A tyrosine sits on one of the target's helices, at a spot where the first and third helices of a 92-residue minibinder both meet it. The target is a DUF433 domain-containing protein from candidate division MSBL1. Every structure and binding outcome described here is a computed prediction, with no measurement behind it.

Target sequence: MSEVKGKGSKIVKNEEVLGGKPRIEGTRIGVVDIVELYSELDYHPERIATELDLRIEQVFSALQYFYEHPNEIREEMKKRRNCSKNG

Starting binder: SEEEDEEEEEEVREFMKEFLANQLKKYEAWKKEKGLRGRVSPEEYREFRSELVKKHPRAQRIVKELRKAMFRGAPPSELLKLLRELKSILKQ

Structure prediction before any mutation:
């Protein structure tokens, strides 16, 4: 149990990174990126971890964050789906 | 009704959080059982999934639907209907 890799799997927000969107600590990988792969594309957690070079615990932490803050993540997804970038 | 929708969504959220924690524990136990360490190959992970699906094939499909519905922001009443079906399968 003390060797559980959950410590490096925290979700953080920094305004200077991804505009303050929630992300895996130490990466530029947003919770939305992981949730989309898991929920829309039906990727399995280990595949997500492999493709994004994450530990599986980090993937699960992002999914946990989504279930704790679903409206926040859904709002990010709406912006992404409407991603006609204005200049 | 809108207040009930908020309570219904919270119920689904709490279940999914617990379900996800359980999935991680099952995955870790499976790795230990197979003597696997570190990152698992896609082929090995597919074996884990196959074992899960064999035990609860309907449950796995409904969880998949629930994941997609929550991601899309489906109404809480629809989420709860899926959750109730899932709980029914998992209990009996």
């Amino acid at each position: 149990m003390s060797e559980v890799k959950g410590k490096g799997s925290k979700i953080v927000k920094n305004e200077e990174v991804l505009g303050g969107k929630p992300r895996i600590e130490g990466t530029r990988i947003g919770v939305v990126d992981i949730v989309e792969l898991y929920s829309e594309l039906d990727y399995h957690p280990e595949r997500i971890a492999t493709e994004l070079d994450l530990r599986i615990e980090q993937v699960f932490s992002a999914l946990q964050y989504f279930y704790e803050h679903p409206n926040e993540i859904r709002e990010e997804m709406k912006k992404r789906r409407n991603c006609s970038k204005n200049g | 009704s809108e207040e009930e929708d908020e309570e219904e969504e919270e119920e689904v959220r709490e279940f999914m959080k617990e379900f996800l924690a359980n999935q991680l524990k099952k995955y870790e136990a499976w790795k230990k059982e197979k003597g696997l360490r570190g990152r698992v190959s896609p082929e090995e992970y597919r074996e884990f999934r196959s074992e899960l699906v064999k035990k609860h094939p309907r449950a796995q499909r409904i969880v998949k639907e629930l994941r997609k519905a929550m991601f899309r922001g489906a109404p809480p009443s629809e989420l709860l209907k899926l959750l109730r079906e899932l709980k029914s399968i998992l209990k009996q």

In the starting model, binder helix 1 runs along that tyrosine, Y67, and the target's F60 and L63. Helix 2 lies near target H44 and E46, while helix 3 covers the target from V35 to D42. Each candidate is made from the incumbent, the best design so far, and compared with it.

## Candidate 1: Y27→R

Y27, on binder helix 1, hydrogen-bonds to target E46 and rests against I56. Its replacement by arginine is predicted to be neutral, and the starting design stays. R27 forms a salt bridge with E46 and still reaches I56, so a long side chain with a polar tip appears able to fill both roles.

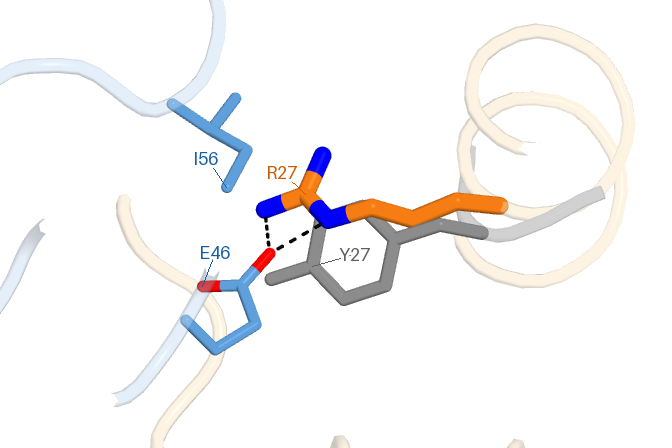
Y27→R, with the old side chain in gray, the new one in orange and target E46 and I56 in blue. Here and below, any dashes link polar atoms that lie close in one sampled model; the text follows the consensus of the predictions, so the two can differ.

## Candidate 2: Y27→H

The same tyrosine, spanning target E46 and I56, becomes histidine. This candidate scores below the incumbent. H27 keeps a hydrogen bond to E46 but loses I56, and binder R39 releases the backbone of target A49. The smaller ring probably lacks the reach for the hydrophobic contact.

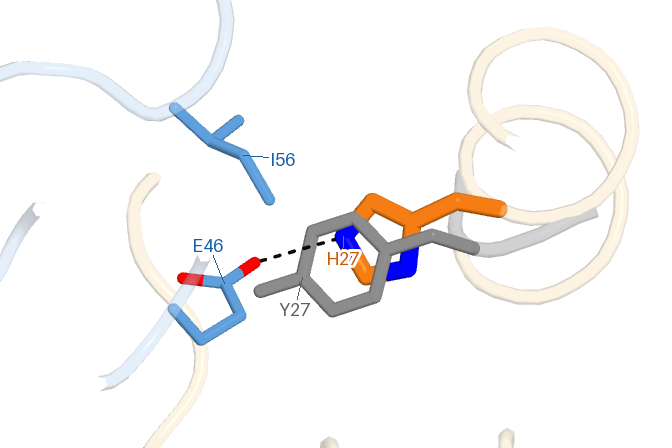
Y27→H beside target E46 and I56.

## Candidate 3: K68→Q

K68, on binder helix 3, only grazes target S39 and E40. With glutamine there, predicted affinity decreases. Q68 has no stable partner, and distant contacts disappear between binder R13, K17 and R39 and target P70, Q64 and A49, respectively. Positive charge may help near this acidic stretch, although the local contacts do not explain the result.

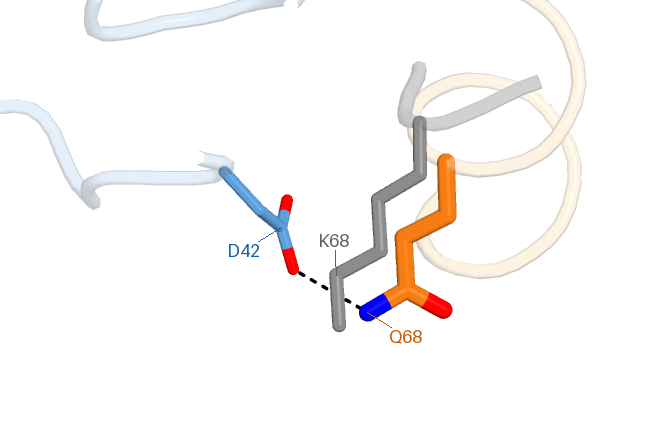
K68→Q near target D42, with the old binder superimposed on the new pose.

## Candidate 4: E9→F + Q23→L + Y27→Q + R72→I

On binder helix 1, E9 pairs with target R74, Q23 lies against F60, and Y27 contacts E46 and I56. R72, on helix 3, has no consistent partner. The combination is predicted to be deleterious.

The binder shifts, bringing F9 to target Q64, Y67 and E68, and L23 to target E46. Binder Q27 and I72 make only glancing contact, and M16 moves from target Y67 to F60. The new arrangement apparently fails to repay what is lost, but no single mutation can be blamed.

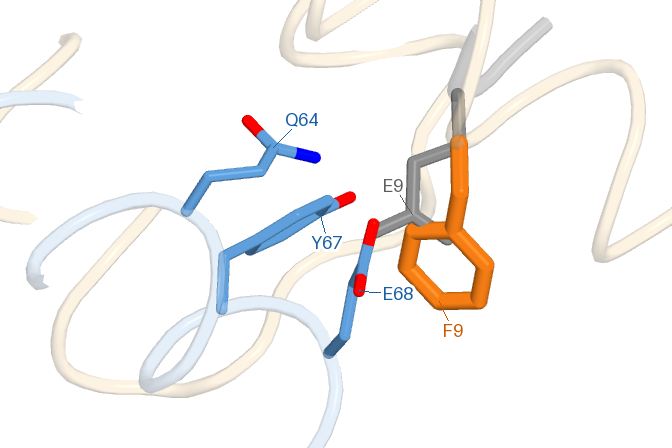
E9→F with target Q64, Y67 and E68, the old binder overlaid on the new pose.

## Candidate 5: E9→G + M16→W + K64→H + F71→M

Binder E9 and K64 form salt bridges with target R74 and D42, respectively. Binder M16 leans on target Y67, and F71 covers target V35, E36, S39, E40 and M77. Computed binding goes down, and the complex is too uncertain for new contacts to be assigned. Removing charged partners, reshaping packed side chains and placing a flexible glycine in a helix could each contribute.

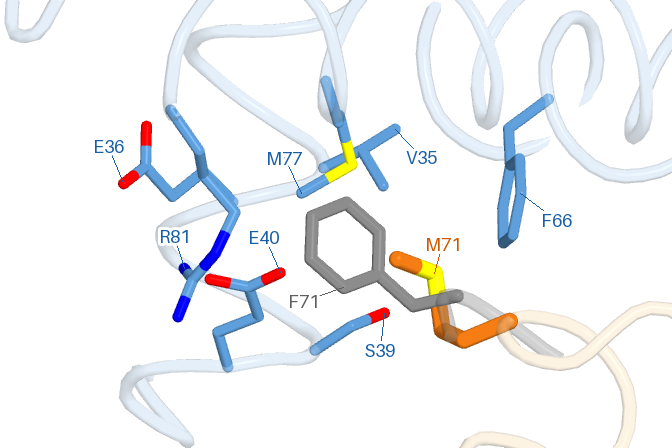
F71→M among target residues including V35, S39, F66 and M77.

## Candidate 6: Y45→K

Y45, on binder helix 2, lies against target H44 and E46. Predicted affinity increases with lysine, and this candidate becomes the incumbent.

K45 stays against E46 and adds a hydrogen bond to target T50. Binder F48 and R49 now also meet E46, the latter through a salt bridge, while binder R39 loses its bonds to the target backbone. A flexible, positive side chain plausibly lets helix 2 settle more closely around the glutamate.

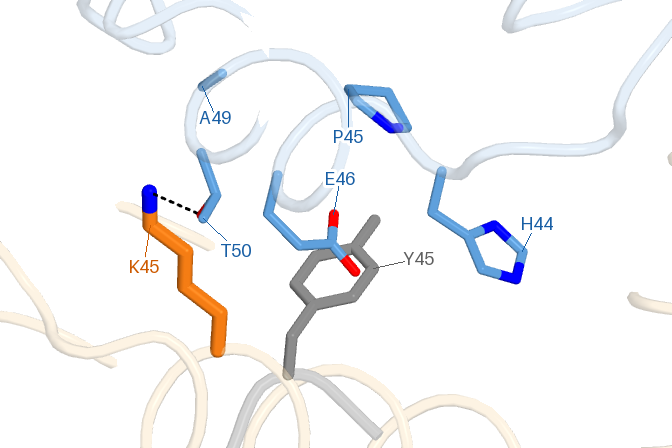
Y45→K with target H44, E46 and T50.

## Candidate 7: K17→L + L20→I + P42→S + R49→I

On binder helix 1, K17 contacts target Q64, Y67 and E68, and L20 sits among F60, L63 and Y67. On helix 2, P42 touches target T50, while R49 meets H44 and pairs with E46. The candidate scores far below the incumbent.

Binder I20 loses target F60, L17 lacks the backbone hydrogen bond to Q64, I49 cannot form a salt bridge, and S42 scarcely reaches T50. The bond from binder K45 to T50 also goes. These scattered losses seem to outweigh a new salt bridge between binder K31 and target E57, though their shares are unknown.

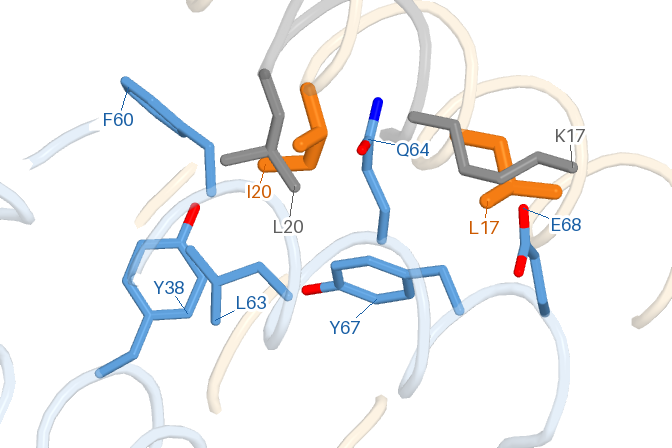
L20→I and K17→L facing target F60, L63, Q64, Y67 and E68.

## Candidate 8: E28→R + K45→N + R67→L + K68→R

Binder E28 sits near the like-charged target E57, and K45 contacts target E46 and T50. Binder R67 bonds to the backbone of target Y38 and Y43 and pairs with D42, which its neighbour K68 brushes. Computed binding goes down sharply, and no reliable pose emerges. Leucine cannot reproduce the polar bonds of R67, which is one possible cause among several simultaneous changes.

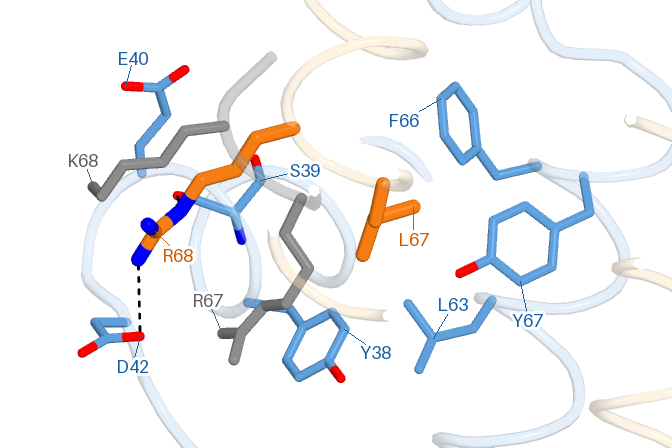
R67→L and K68→R near target Y38, S39, E40 and D42.

## Candidate 9: L20→F + E28→Q + P42→S + F48→L

Binder L20 occupies the target's F60, L63 and Y67 patch, with E28 farther along helix 1 near target E57. On helix 2, P42 and F48 touch target T50 and E46, respectively. This set is predicted to be strongly deleterious. The binder cannot be placed with confidence, so crowding by the larger F20 remains only a conjecture.

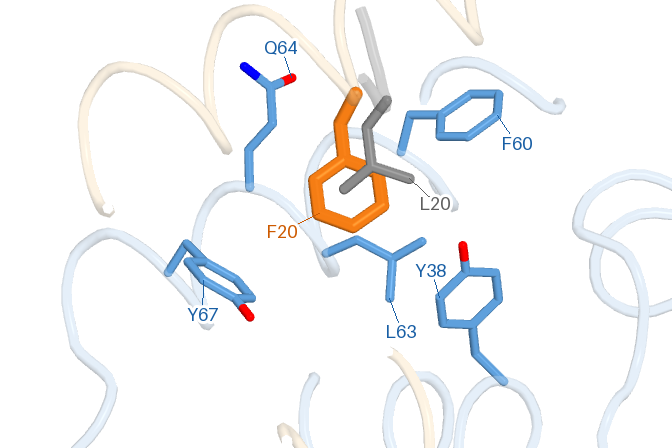
L20→F with target Y38, F60, L63 and Y67.

## Candidate 10: Q23→I

Q23, on binder helix 1, rests on the ring of target F60. The isoleucine variant is inferior by the score. I23 retains that contact, while binder K17 trades its backbone hydrogen bond to target Q64 for a salt bridge with E68. The added hydrophobicity brings no new partner, but the contacts offer no clear cause for the decline.

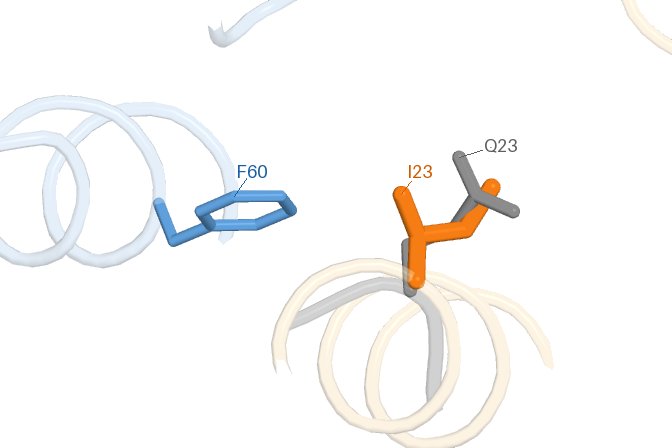
Q23→I against target F60.

## Candidate 11: F48→N

F48, on binder helix 2, lies against target E46. Predicted affinity decreases when it becomes asparagine. N48 hardly reaches E46, and binder R49 loses its packing and salt bridge there, although Y27 gains contact with the glutamate. The bulky ring probably helps hold this part of the interface in position.

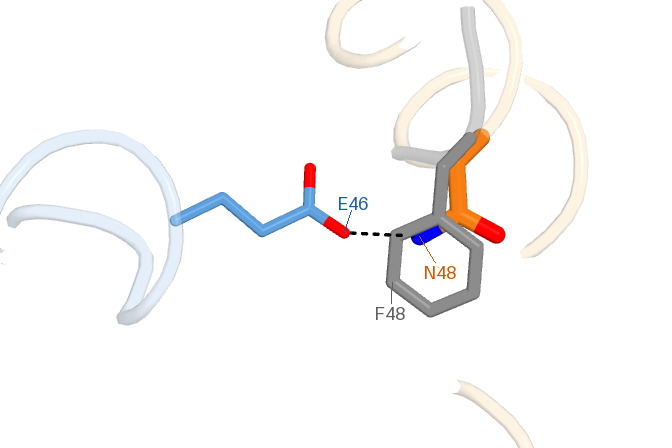
F48→N beside target E46.

## Candidate 12: E28→L

E28, on binder helix 1, holds its negative charge close to target E57. Leucine is predicted to be beneficial and joins K45 in the new incumbent.

L28 only skims E57, and binder L24 gains contact with target I56. Relief of charge repulsion is the likely reason. Arginine and glutamine also remove the acid in candidates 8 and 9, where the accompanying mutations may mask any benefit.

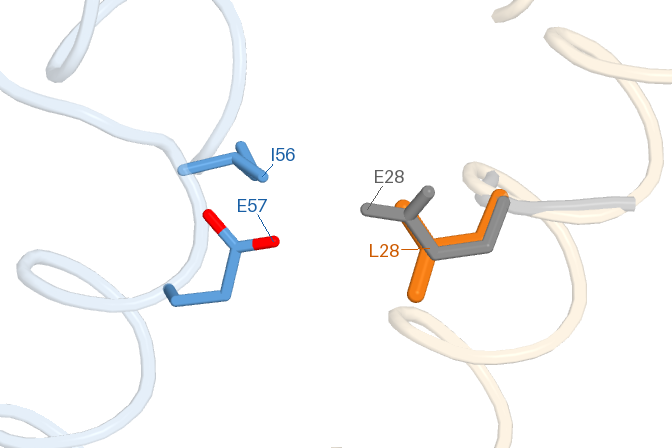
E28→L near target I56 and E57.

## Candidate 13: Q23→H + R49→Y + V63→W + R67→K

Binder Q23 touches target F60, and R49 bonds with target H44 and E46. On helix 3, V63 has no lasting contact, while R67 engages target Y38, D42 and Y43. The candidate scores above the incumbent and replaces it, carrying all four mutations forward.

Binder H23 keeps F60, adds target P45 and hydrogen-bonds to E46, while W63 reaches far enough to hydrogen-bond to target Y38. Binder K67 preserves the D42 salt bridge and the bond to the Y38 backbone. Binder Y49 rests on H44, giving up the salt bridge to E46. Elsewhere, binder L20 gains target Y38 and M70 gains target F66. Broader packing with most polar links intact may explain the gain, which belongs to the set as a whole.

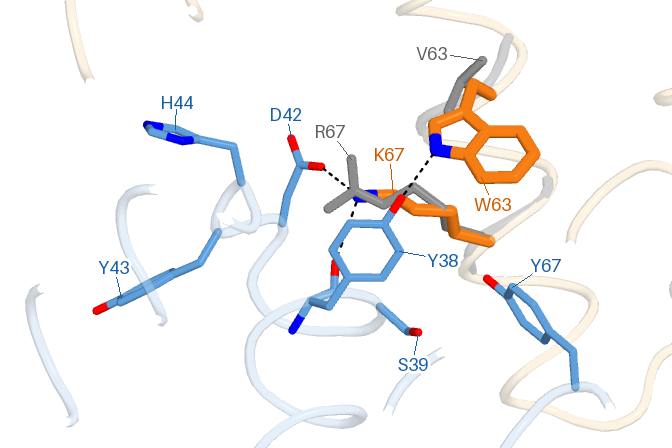
R67→K and V63→W with target Y38, S39, D42 and Y43.

## Candidate 14: K17→R + L20→I + F48→H + W63→H

Binder K17 lies along target Q64, Y67 and E68, and L20 contacts Y38, F60, L63 and Y67. Binder F48 meets target E46, and W63 bonds to Y38. Computed binding goes down.

Binder R17 and H48 form hydrogen bonds to the target's Y67 backbone and E46, respectively. However, I20 loses Y38, H63 only brushes it, and binder K64 no longer pairs with target D42. Poorer coverage of Y38 is a plausible cause, though no mutation is isolated.

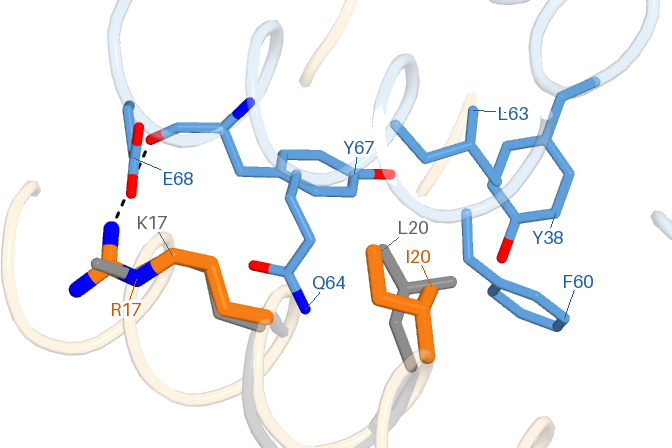
L20→I and K17→R alongside target Y38, F60, Q64 and Y67.

## Candidate 15: F71→Q

F71, on binder helix 3, nestles among target V35, S39, E40, F66 and M77. With glutamine, predicted affinity decreases steeply. Q71 hydrogen-bonds to target E40 and, through its backbone, to R74, but it loses V35 and F66. Polar bonds appear to be a poor substitute for an aromatic ring in this partly hydrophobic pocket.

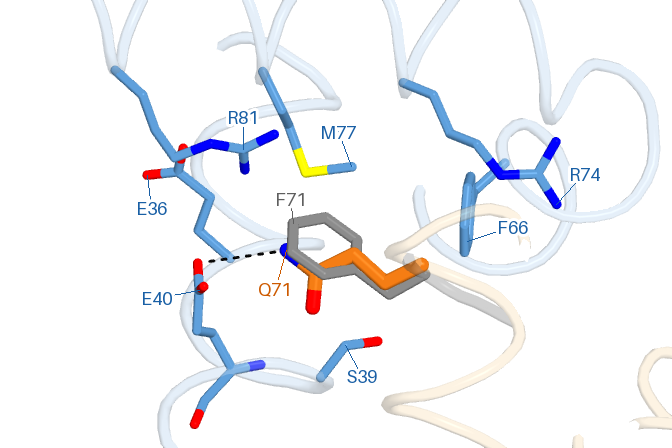
F71→Q among target S39, E40, F66, R74 and M77.

## Candidate 16: G73→E

G73, in a binder loop after helix 3, makes marginal contact with target R74. The glutamate variant scores about level with the incumbent and is not retained. E73 lies against R74 and forms a salt bridge with target K78. An ion pair at the edge of an interface may yield little because water competes for both charges.

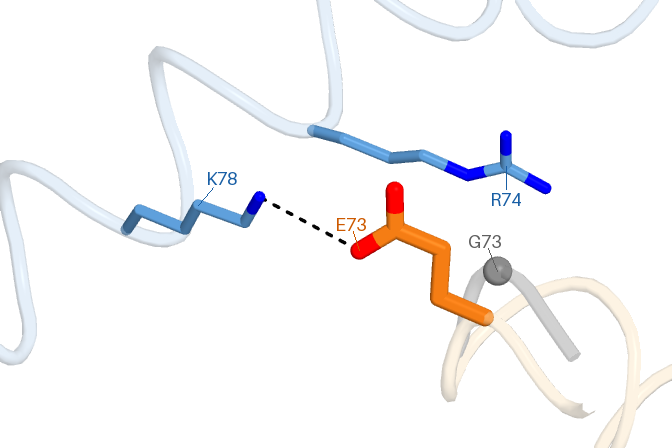
G73→E beside target R74 and K78.

## The resulting design

Candidate 13 is the best overall, carrying Q23→H + E28→L + Y45→K + R49→Y + V63→W + R67→K. It scores far above the starting binder, and its interface is predicted with confidence.

Final binder: SEEEDEEEEEEVREFMKEFLANHLKKYLAWKKEKGLRGRVSPEEKREFYSELVKKHPRAQRIWKELKKAMFRGAPPSELLKLLRELKSILKQ

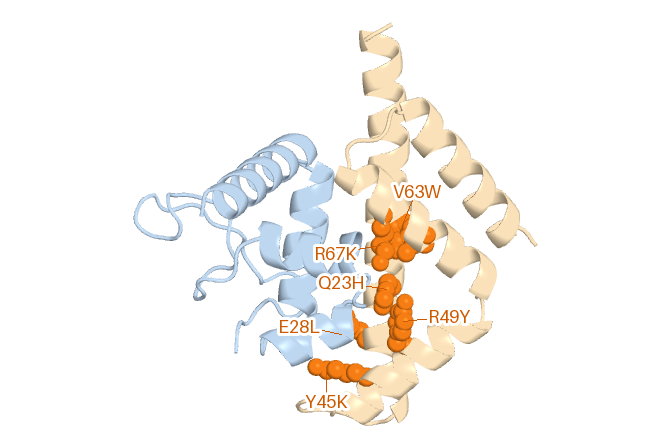
The whole final complex, with the target in pale blue, the binder in pale orange and side chains that differ from the start as orange spheres.

## What the target asks of a binder

The predictions favor hydrophobic anchors bordered by polar contacts. The clearest anchor is binder F71, whose ring meets target V35, F66 and M77. Binder M16, L20 and L24 cover the target surface from Y67 to I56. Every candidate that replaces L20 scores lower, although each also carries other mutations.

Around target E46, the models prefer lysine at binder position 45, a bulky ring at 48, and a side chain at 27 long enough to reach target I56 as well. Near target Y38 and D42, they favor positive charge at binder positions 64, 67 and 68, though only 68 is tested alone. Binder H23, Y49, W63 and K67 are supported as a group.

The predictions argue against an acid at binder position 28, opposite target E57, and against isoleucine at 23. They also disfavor exchanging the binder's aromatic residues at 27, 48 and 71 for smaller polar ones, even where the replacement makes hydrogen bonds.